User: The target is the chromosomal replication initiator DnaA C-terminal domain-containing protein from Jiella.

Target sequence: MQQAMPRETTGATEGCRTPPLWWEAAGALMRAPAEPAAGEDDRDRLADAACRLAQEIAALGFDVPVAEIRRPSRAESRACDARHAAMYLANTTFGISLTRIGTAFGRERTSIAHAIRRVEDRRDDAACNLMLERLEALAITACRAIDTGIAVKLSSKVRR

Starting minibinder: SNWSRKLFSLVELLIRNGYDVDIKLEPASSGGPPRVVLSVAVDDSDREKARRLVRDFRRRYSR

Computed backbone of the complex, before any changes:
């Protein structure tokens, strides 16, 4: 009996179940005392924040303005490559589901799956793989030490 | 893997307490790695509560 899963792994297709995100399953820290109960809106907002961080990392690595990554399609080729790398990081490094990445990027889930598969295929090229390894290392290093690598700034709400 | 637990646990705590949170990278001006910056939008009435949440989280995580 050969129930291989290579097709499900070739491109985070709809056939793959989305595993629980490790940060969604980290029960103790996710249930800090006296915090309100989490809803689906809170999880969408968390995923959006993670996707925005992935965009910042890709922007730095590809040397493009993050605003160009966040624009609708018609960005130049380098900005498009950076945008696809951000989708890839959000999924493979931060563990965000394809559906939630789609919501964050304003794209259908299938477009996200296609973009991620293209990034994976391009990693066969040594220069592309080295770039992605550097982005992955940057993501880990920048977020590793909360006391030394993360700053929290409290800003006044601007009237809307 | 456990590196992002710290960051996203704090982000989730803030979101669950009703704060708008944005994440940015600041470039390293002193030659260090770039730094994650969480921007938390607060009213004046909520500012001290937000400071306390972050301080309490950092104390727990430092253990």
């Amino acid at each position: 009996m050969q129930q291989a899963m290579p097709r499900e792994t070739t491109g985070a297709t709809e056939g793959c179940r989305t595993p629980p995100l490790w940060w969604e399953a980290a029960g103790a820290l996710m249930r800090a005392p006296a915090e309100p109960a989490a809803g689906e809106d809170d999880r969408d907002r968390l995923a959006d924040a993670a996707c925005r961080l992935a965009q910042e990392i890709a922007a730095l690595g590809f040397d493009v303005p993050v605003a160009e990554i966040r624009r609708p399609s018609r960005a130049e080729s380098r900005a498009c490559d950076a945008r696809h790398a951000a989708m890839y990081l959000a999924n493979t490094t931060f563990g965000i589901s394809l559906t939630r990445i789609g919501t964050a990027f304003g794209r259908e889930r299938t477009s996200i799956a296609h973009a991620i598969r293209r990034v994976e295929d391009r990693r066969d090229d040594a220069a592309c793989n080295l770039m992605l390894e550097r982005l992955e290392a940057l993501a880990i290093t920048a977020c590793r030490a909360i006391d030394t690598g993360i700053a929290v700034k409290l800003s006044s709400k601007v009237r809307r | 893997s456990n590196w992002s637990r710290k960051l996203f646990s704090l982000v989730e705590l803030l979101i669950r307490n009703g704060y708008d949170v944005d994440i940015k990278l600041e470039p390293a001006s002193s030659g260090g790695p770039p730094r994650v910056v969480l921007s938390v939008a607060v009213d004046d009435s909520d500012r001290e509560k937000a400071r306390r949440l972050v301080r309490d989280f950092r104390r727990r995580y430092s253990r």

Reply: All structures and binding changes discussed here are computed predictions rather than experimental observations.

User: What does N2L/K6P do to the binder?

Reply: Predicted affinity is far higher, and both replacements carry forward. Binder position 2, in a loop, has no stable contact either way. In helix 1, Lys6 rests against target Ile146, while Pro6 also reaches Arg144. Binder Arg58 gains a hydrogen bond to the target's Asp147 backbone. Proline may steady the start of the helix, but neither replacement can be credited alone.

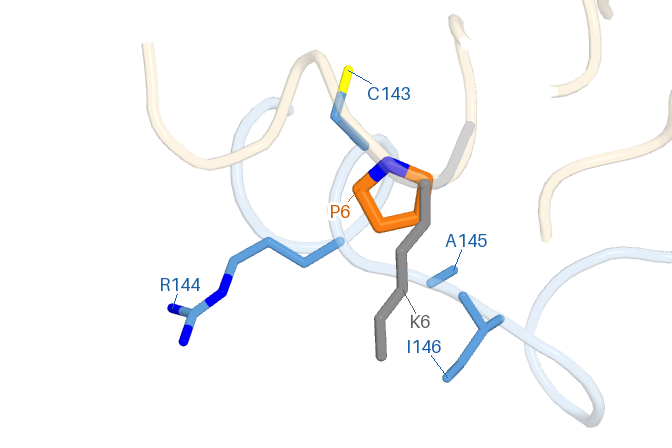
K6P beside target Arg144 and Ile146, with the old side chain gray, the new one orange and target residues blue. These views use one predicted model apiece and draw its polar contacts as dashes; the text follows the consensus of the predictions, so the two can differ.

User: What about adding V36A?

Reply: The variant is predicted to bind worse. In strand 2, binder Val36 lies against target Ala142 and Ile150 and forms backbone hydrogen bonds with Gly149 and Ala151. Alanine only grazes the target, those bonds disappear and the binder shifts. Valine's branches probably help seat the strand.

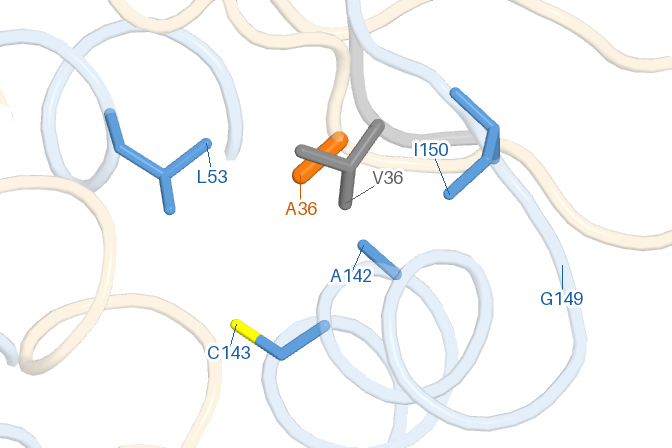
V36A near target Ala142, Gly149 and Ile150.

User: How does L7F/D44P fare?

Reply: Predicted binding is far weaker, with no reliable placement of the binder. Its Leu7, in helix 1, had nestled among target Ala142, Cys143 and Ile150, while its Asp44, in helix 2, only brushed target Ser156. Phenylalanine may be too bulky, or proline may disturb the helix.

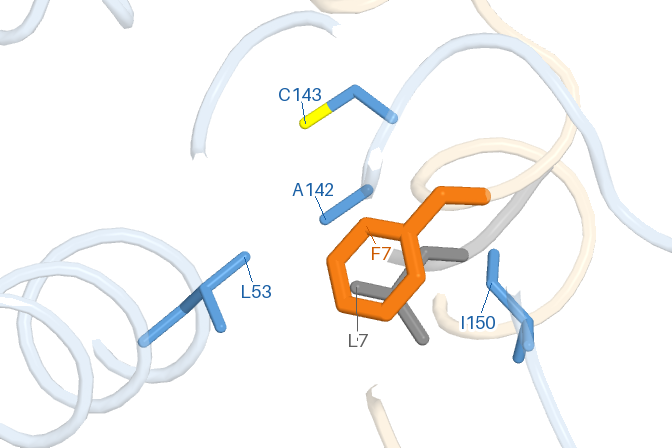
L7F near target Ala142, Cys143 and Ile150.

User: And V36A/R58M?

Reply: Predicted affinity is lower than for the best design so far. Binder Ala36 again loses its backbone pairing. In helix 2, Met58 trades arginine's hydrogen bonds to the target backbone at Asp147 and Ile150 for nonpolar contact with Ile146 and Ile150. V36A alone is also unfavorable, so methionine's own effect is unclear.

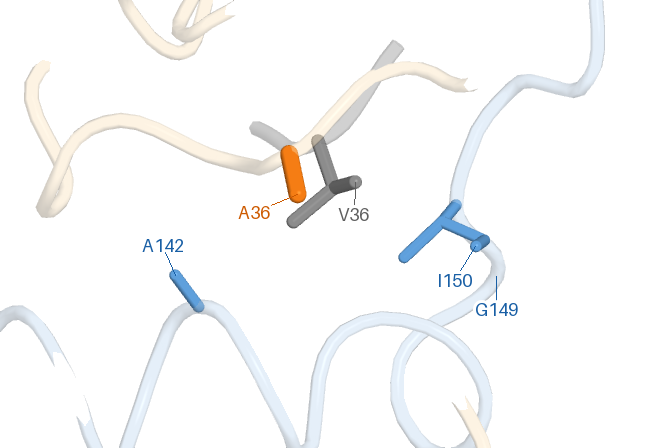
V36A with target Ala142, Gly149 and Ile150.

User: What happens with V54F?

Reply: It is predicted to be deleterious. Both side chains reach from binder helix 2 to target Val152, but with phenylalanine the binder moves and its Arg58 loses the hydrogen bond to target Ile150. The ring may need more room than this spot offers.

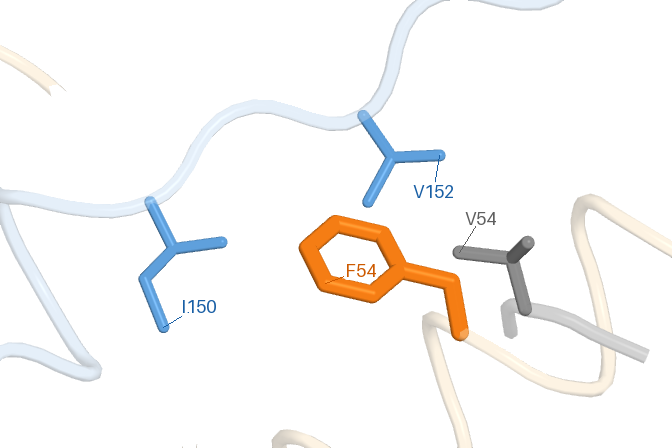
V54F beside target Ile150 and Val152.

User: And with L38Y?

Reply: This variant is predicted to bind far worse. In binder strand 2, tyrosine keeps leucine's backbone pairing and its contacts with target Ile150 and Val152, and also reaches Ile146. However, the binder shifts: its Pro6 leaves target Arg144 and Ile146, and its Leu7 loses a backbone hydrogen bond with target Cys143. The larger, more polar side chain seems to displace helix 1.

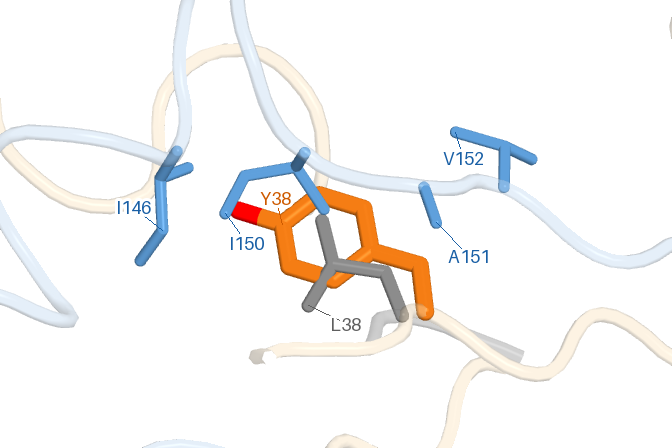
L38Y among target Ile146, Ile150 and Val152.

User: What does R47L do?

Reply: It is predicted to be neutral. Binder Arg47, in helix 2, hydrogen-bonds to target Ser156 and the Leu154 backbone, whereas leucine hardly reaches either. A new bond from binder Asp44 to target Ser156 may compensate. The design keeps arginine.

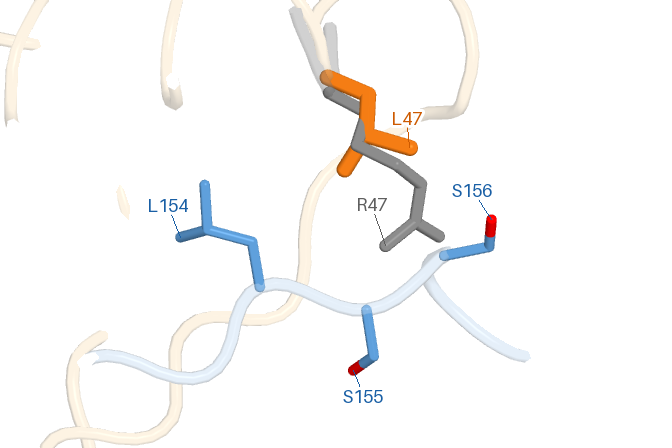
R47L near target Leu154 and Ser156, with the old binder laid onto the new pose.

User: How about L25E/V42Q?

Reply: Predicted affinity is much lower, and no trustworthy bound arrangement emerges. Binder Leu25, in strand 1, had sat against target Leu53, Glu56 and Ile57, while binder Val42, in strand 2, paired with the target backbone at Ser155 and Lys157. Burying a negative charge beside Glu56 is plausibly costly, though glutamine may contribute.

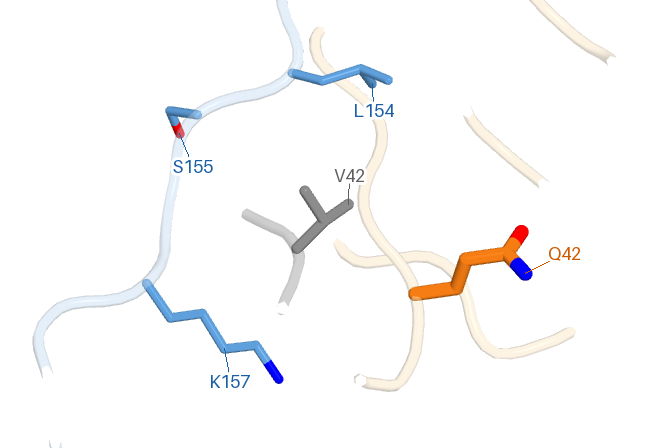
V42Q near target Ser155 and Lys157, with the variant laid onto the earlier design's pose.

User: What comes of F8Y/V42W?

Reply: The pair is predicted to be strongly deleterious. In binder helix 1, Phe8 contacts target Ala50, Phe94 and Cys143; tyrosine exchanges Phe94 for Trp22. Binder Trp42 lies along target Leu154 to Ser156 but loses valine's backbone hydrogen bonds, and the pose changes. Either a hydroxyl in a nonpolar pocket or a frayed strand could be responsible.

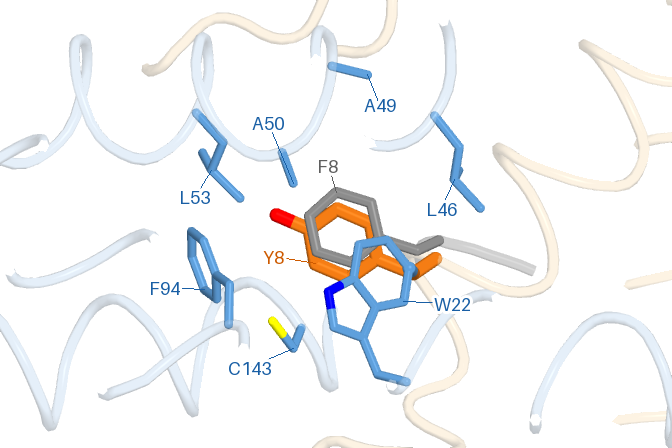
F8Y among target Trp22, Ala50, Phe94 and Cys143.

User: And I15D/R35L?

Reply: Predicted binding is much weaker. Binder Ile15, in helix 1, covers target Asp42, Arg45 and Leu46. Aspartate forms a salt bridge with Arg45, but loses Leu46 and sits near the like-charged Asp42, and the binder shifts. In strand 2, Leu35 keeps arginine's contact with target Ala151 and adds Gly149 and Ile150. Aspartate looks the likelier cause, although it is not isolated.

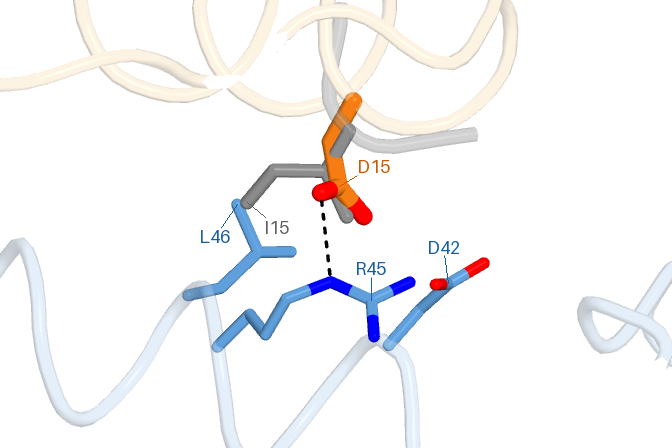
I15D beside target Asp42, Arg45 and Leu46.

User: What about K24H/V37L?

Reply: Predicted affinity is about the same, so neither is kept. In binder strand 1, His24 loosens lysine's contact with target Glu56. In strand 2, Leu37 meets target Ala151 where valine met Lys153. Binder Glu26 loses its salt bridge to target Lys153, perhaps offset by new contacts near the binder's N-terminus.

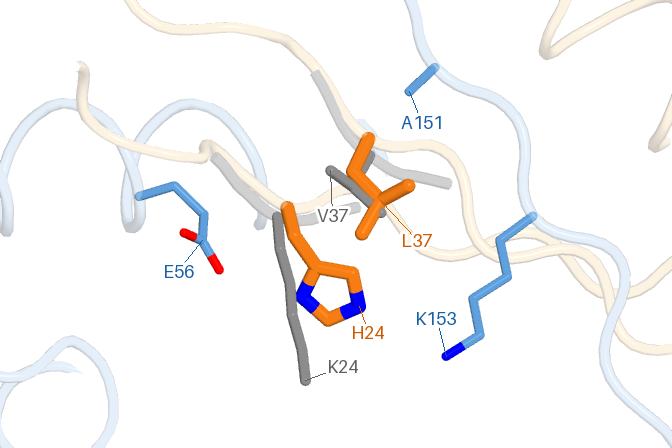
V37L and K24H with target Glu56, Ala151 and Lys153.

User: How does R35Q/K49R compare?

Reply: It is level by the score and is not carried forward. Binder Gln35 touches target Ala151 as arginine does, suggesting that the charge is dispensable. Binder position 49, in helix 2, has no lasting contact with either side chain.

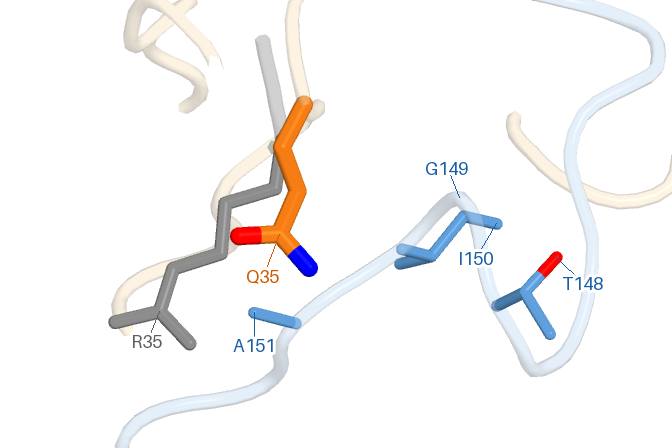
R35Q near target Gly149, Ile150 and Ala151.

User: What does A41S change?

Reply: Predicted binding is essentially unchanged, and alanine stays. In binder strand 2, Ala41 leans on target Lys157, while serine only skims Ser155 and Lys157. The pose shifts without an evident cost, so this small contact probably matters little.

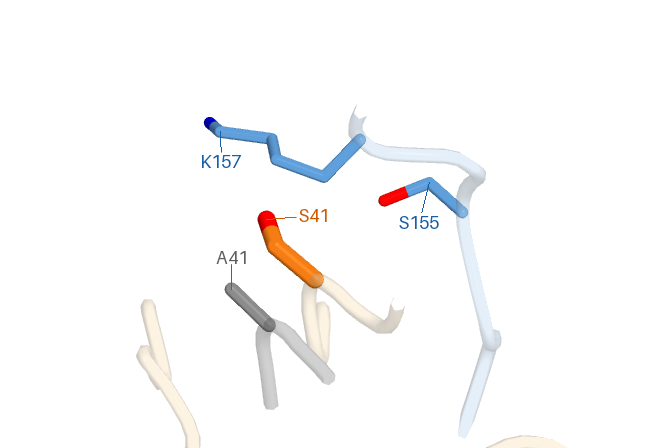
A41S beside target Ser155 and Lys157.

User: And D43Y?

Reply: The replacement is predicted to be neutral and is not kept. Binder Asp43, in a loop, scarcely meets target Lys157, whereas tyrosine lies against Lys157, Val158 and Arg159. This end of the target may be too flexible for extra contact to pay off.

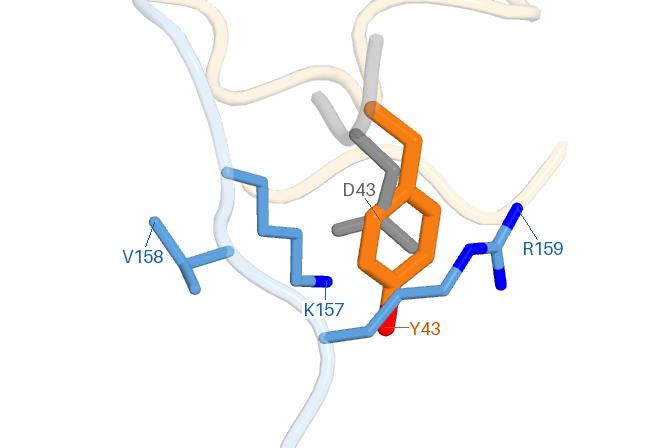
D43Y with target Lys157, Val158 and Arg159.

User: What happens with E12Q/E26H?

Reply: The variant is predicted to bind worse. In binder helix 1, Gln12 preserves glutamate's contact with target Leu46. In strand 1, His26 gives up the salt bridge to target Lys153. That loss may matter, but K24H/V37L loses the same bridge without a penalty, so the explanation is uncertain.

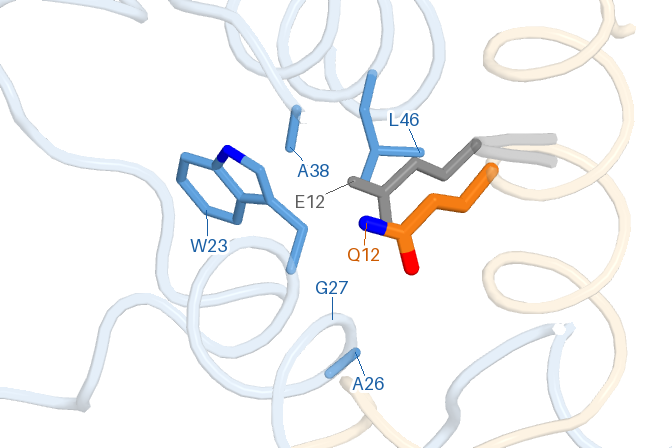
E12Q near target Trp23, Ala38 and Leu46.

User: How does L25F fare?

Reply: Predicted affinity is far lower. Binder Phe25 keeps target Glu56 and Ile57 and reaches Leu60 and Leu138, but leaves Leu53. Binder Arg51 also loses contact with target Leu154. The flat ring presumably fits this hollow less well than branched leucine, though the contacts do not fully explain so large a drop.

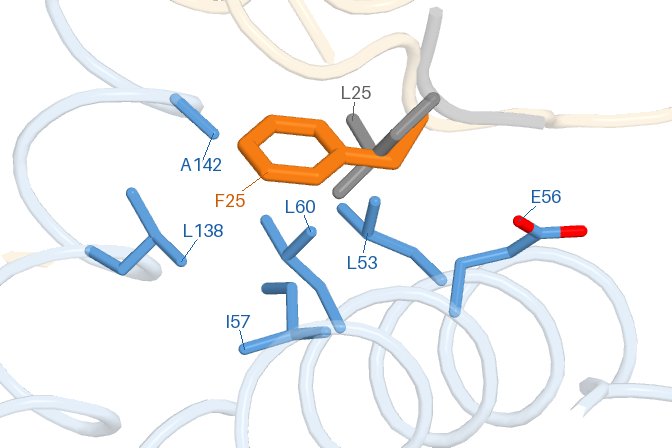
L25F among target Leu53, Glu56, Ile57, Leu60 and Leu138.

User: What about W3L?

Reply: Predicted binding is stronger, and the replacement is kept. In the best design so far, binder Trp3 sits in a loop with no consistent target contact. Leucine lightly touches target Ala50, Phe94 and Ile96, while binder Leu2 gains target Ile140 and binder Phe8 gains target Ala49. The smaller side chain may let its neighbors settle against this nonpolar surface.

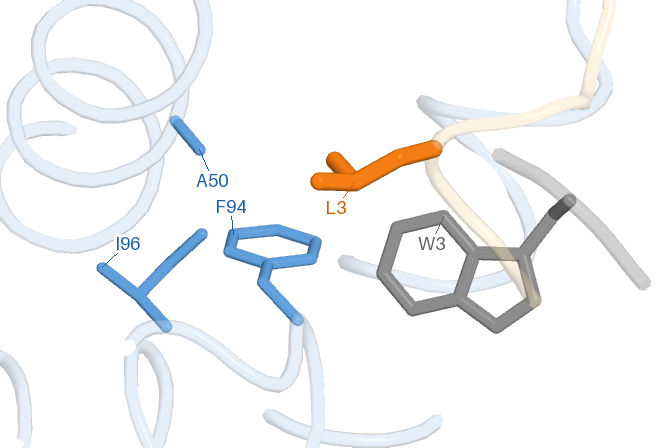
W3L near target Ala50, Phe94 and Ile96, with the old binder laid onto the new pose.

User: Which design is best overall?

Reply: The one carrying N2L/W3L/K6P. It is predicted to bind far better than the starting design, and its interface is modelled with confidence.

Final sequence: SLLSRPLFSLVELLIRNGYDVDIKLEPASSGGPPRVVLSVAVDDSDREKARRLVRDFRRRYSR

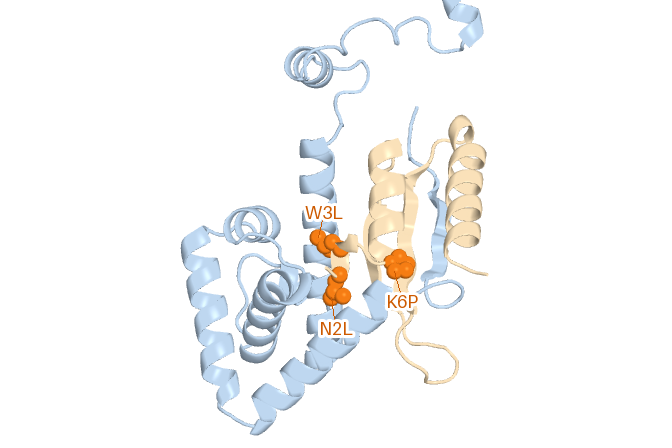
The whole final complex, with the target pale blue, the binder pale orange and the N2L/W3L/K6P side chains as orange spheres.

User: What does this target want from a binder?

Reply: The predictions favor a binder strand, Val36 to Val42, paired with the target backbone from Gly149 to Lys157, alongside closely fitted nonpolar side chains. Single replacements give the clearest evidence: binder Leu25 suits target Leu53 and Ile57, binder Val36 suits target Ala142, and binder Leu38 and Val54 suit target Val152. Paired replacements suggest, less firmly, keeping binder Leu7, Phe8 and Ile15 against the target helices, and Glu26 opposite target Lys153. At the binder's N-terminus, the predictions prefer leucine to tryptophan at position 3, and favor Leu2 together with Pro6.

Binder positions 24, 35, 37, 41, 43, 47 and 49 tolerate the replacements tried, without gain. The predictions argue against aromatic rings at 25, 38 and 54, against shrinking Val36, and probably against acidic side chains at 15 and 25. They favor side chains that fit while preserving the backbone pairing over ones that simply touch more of the target.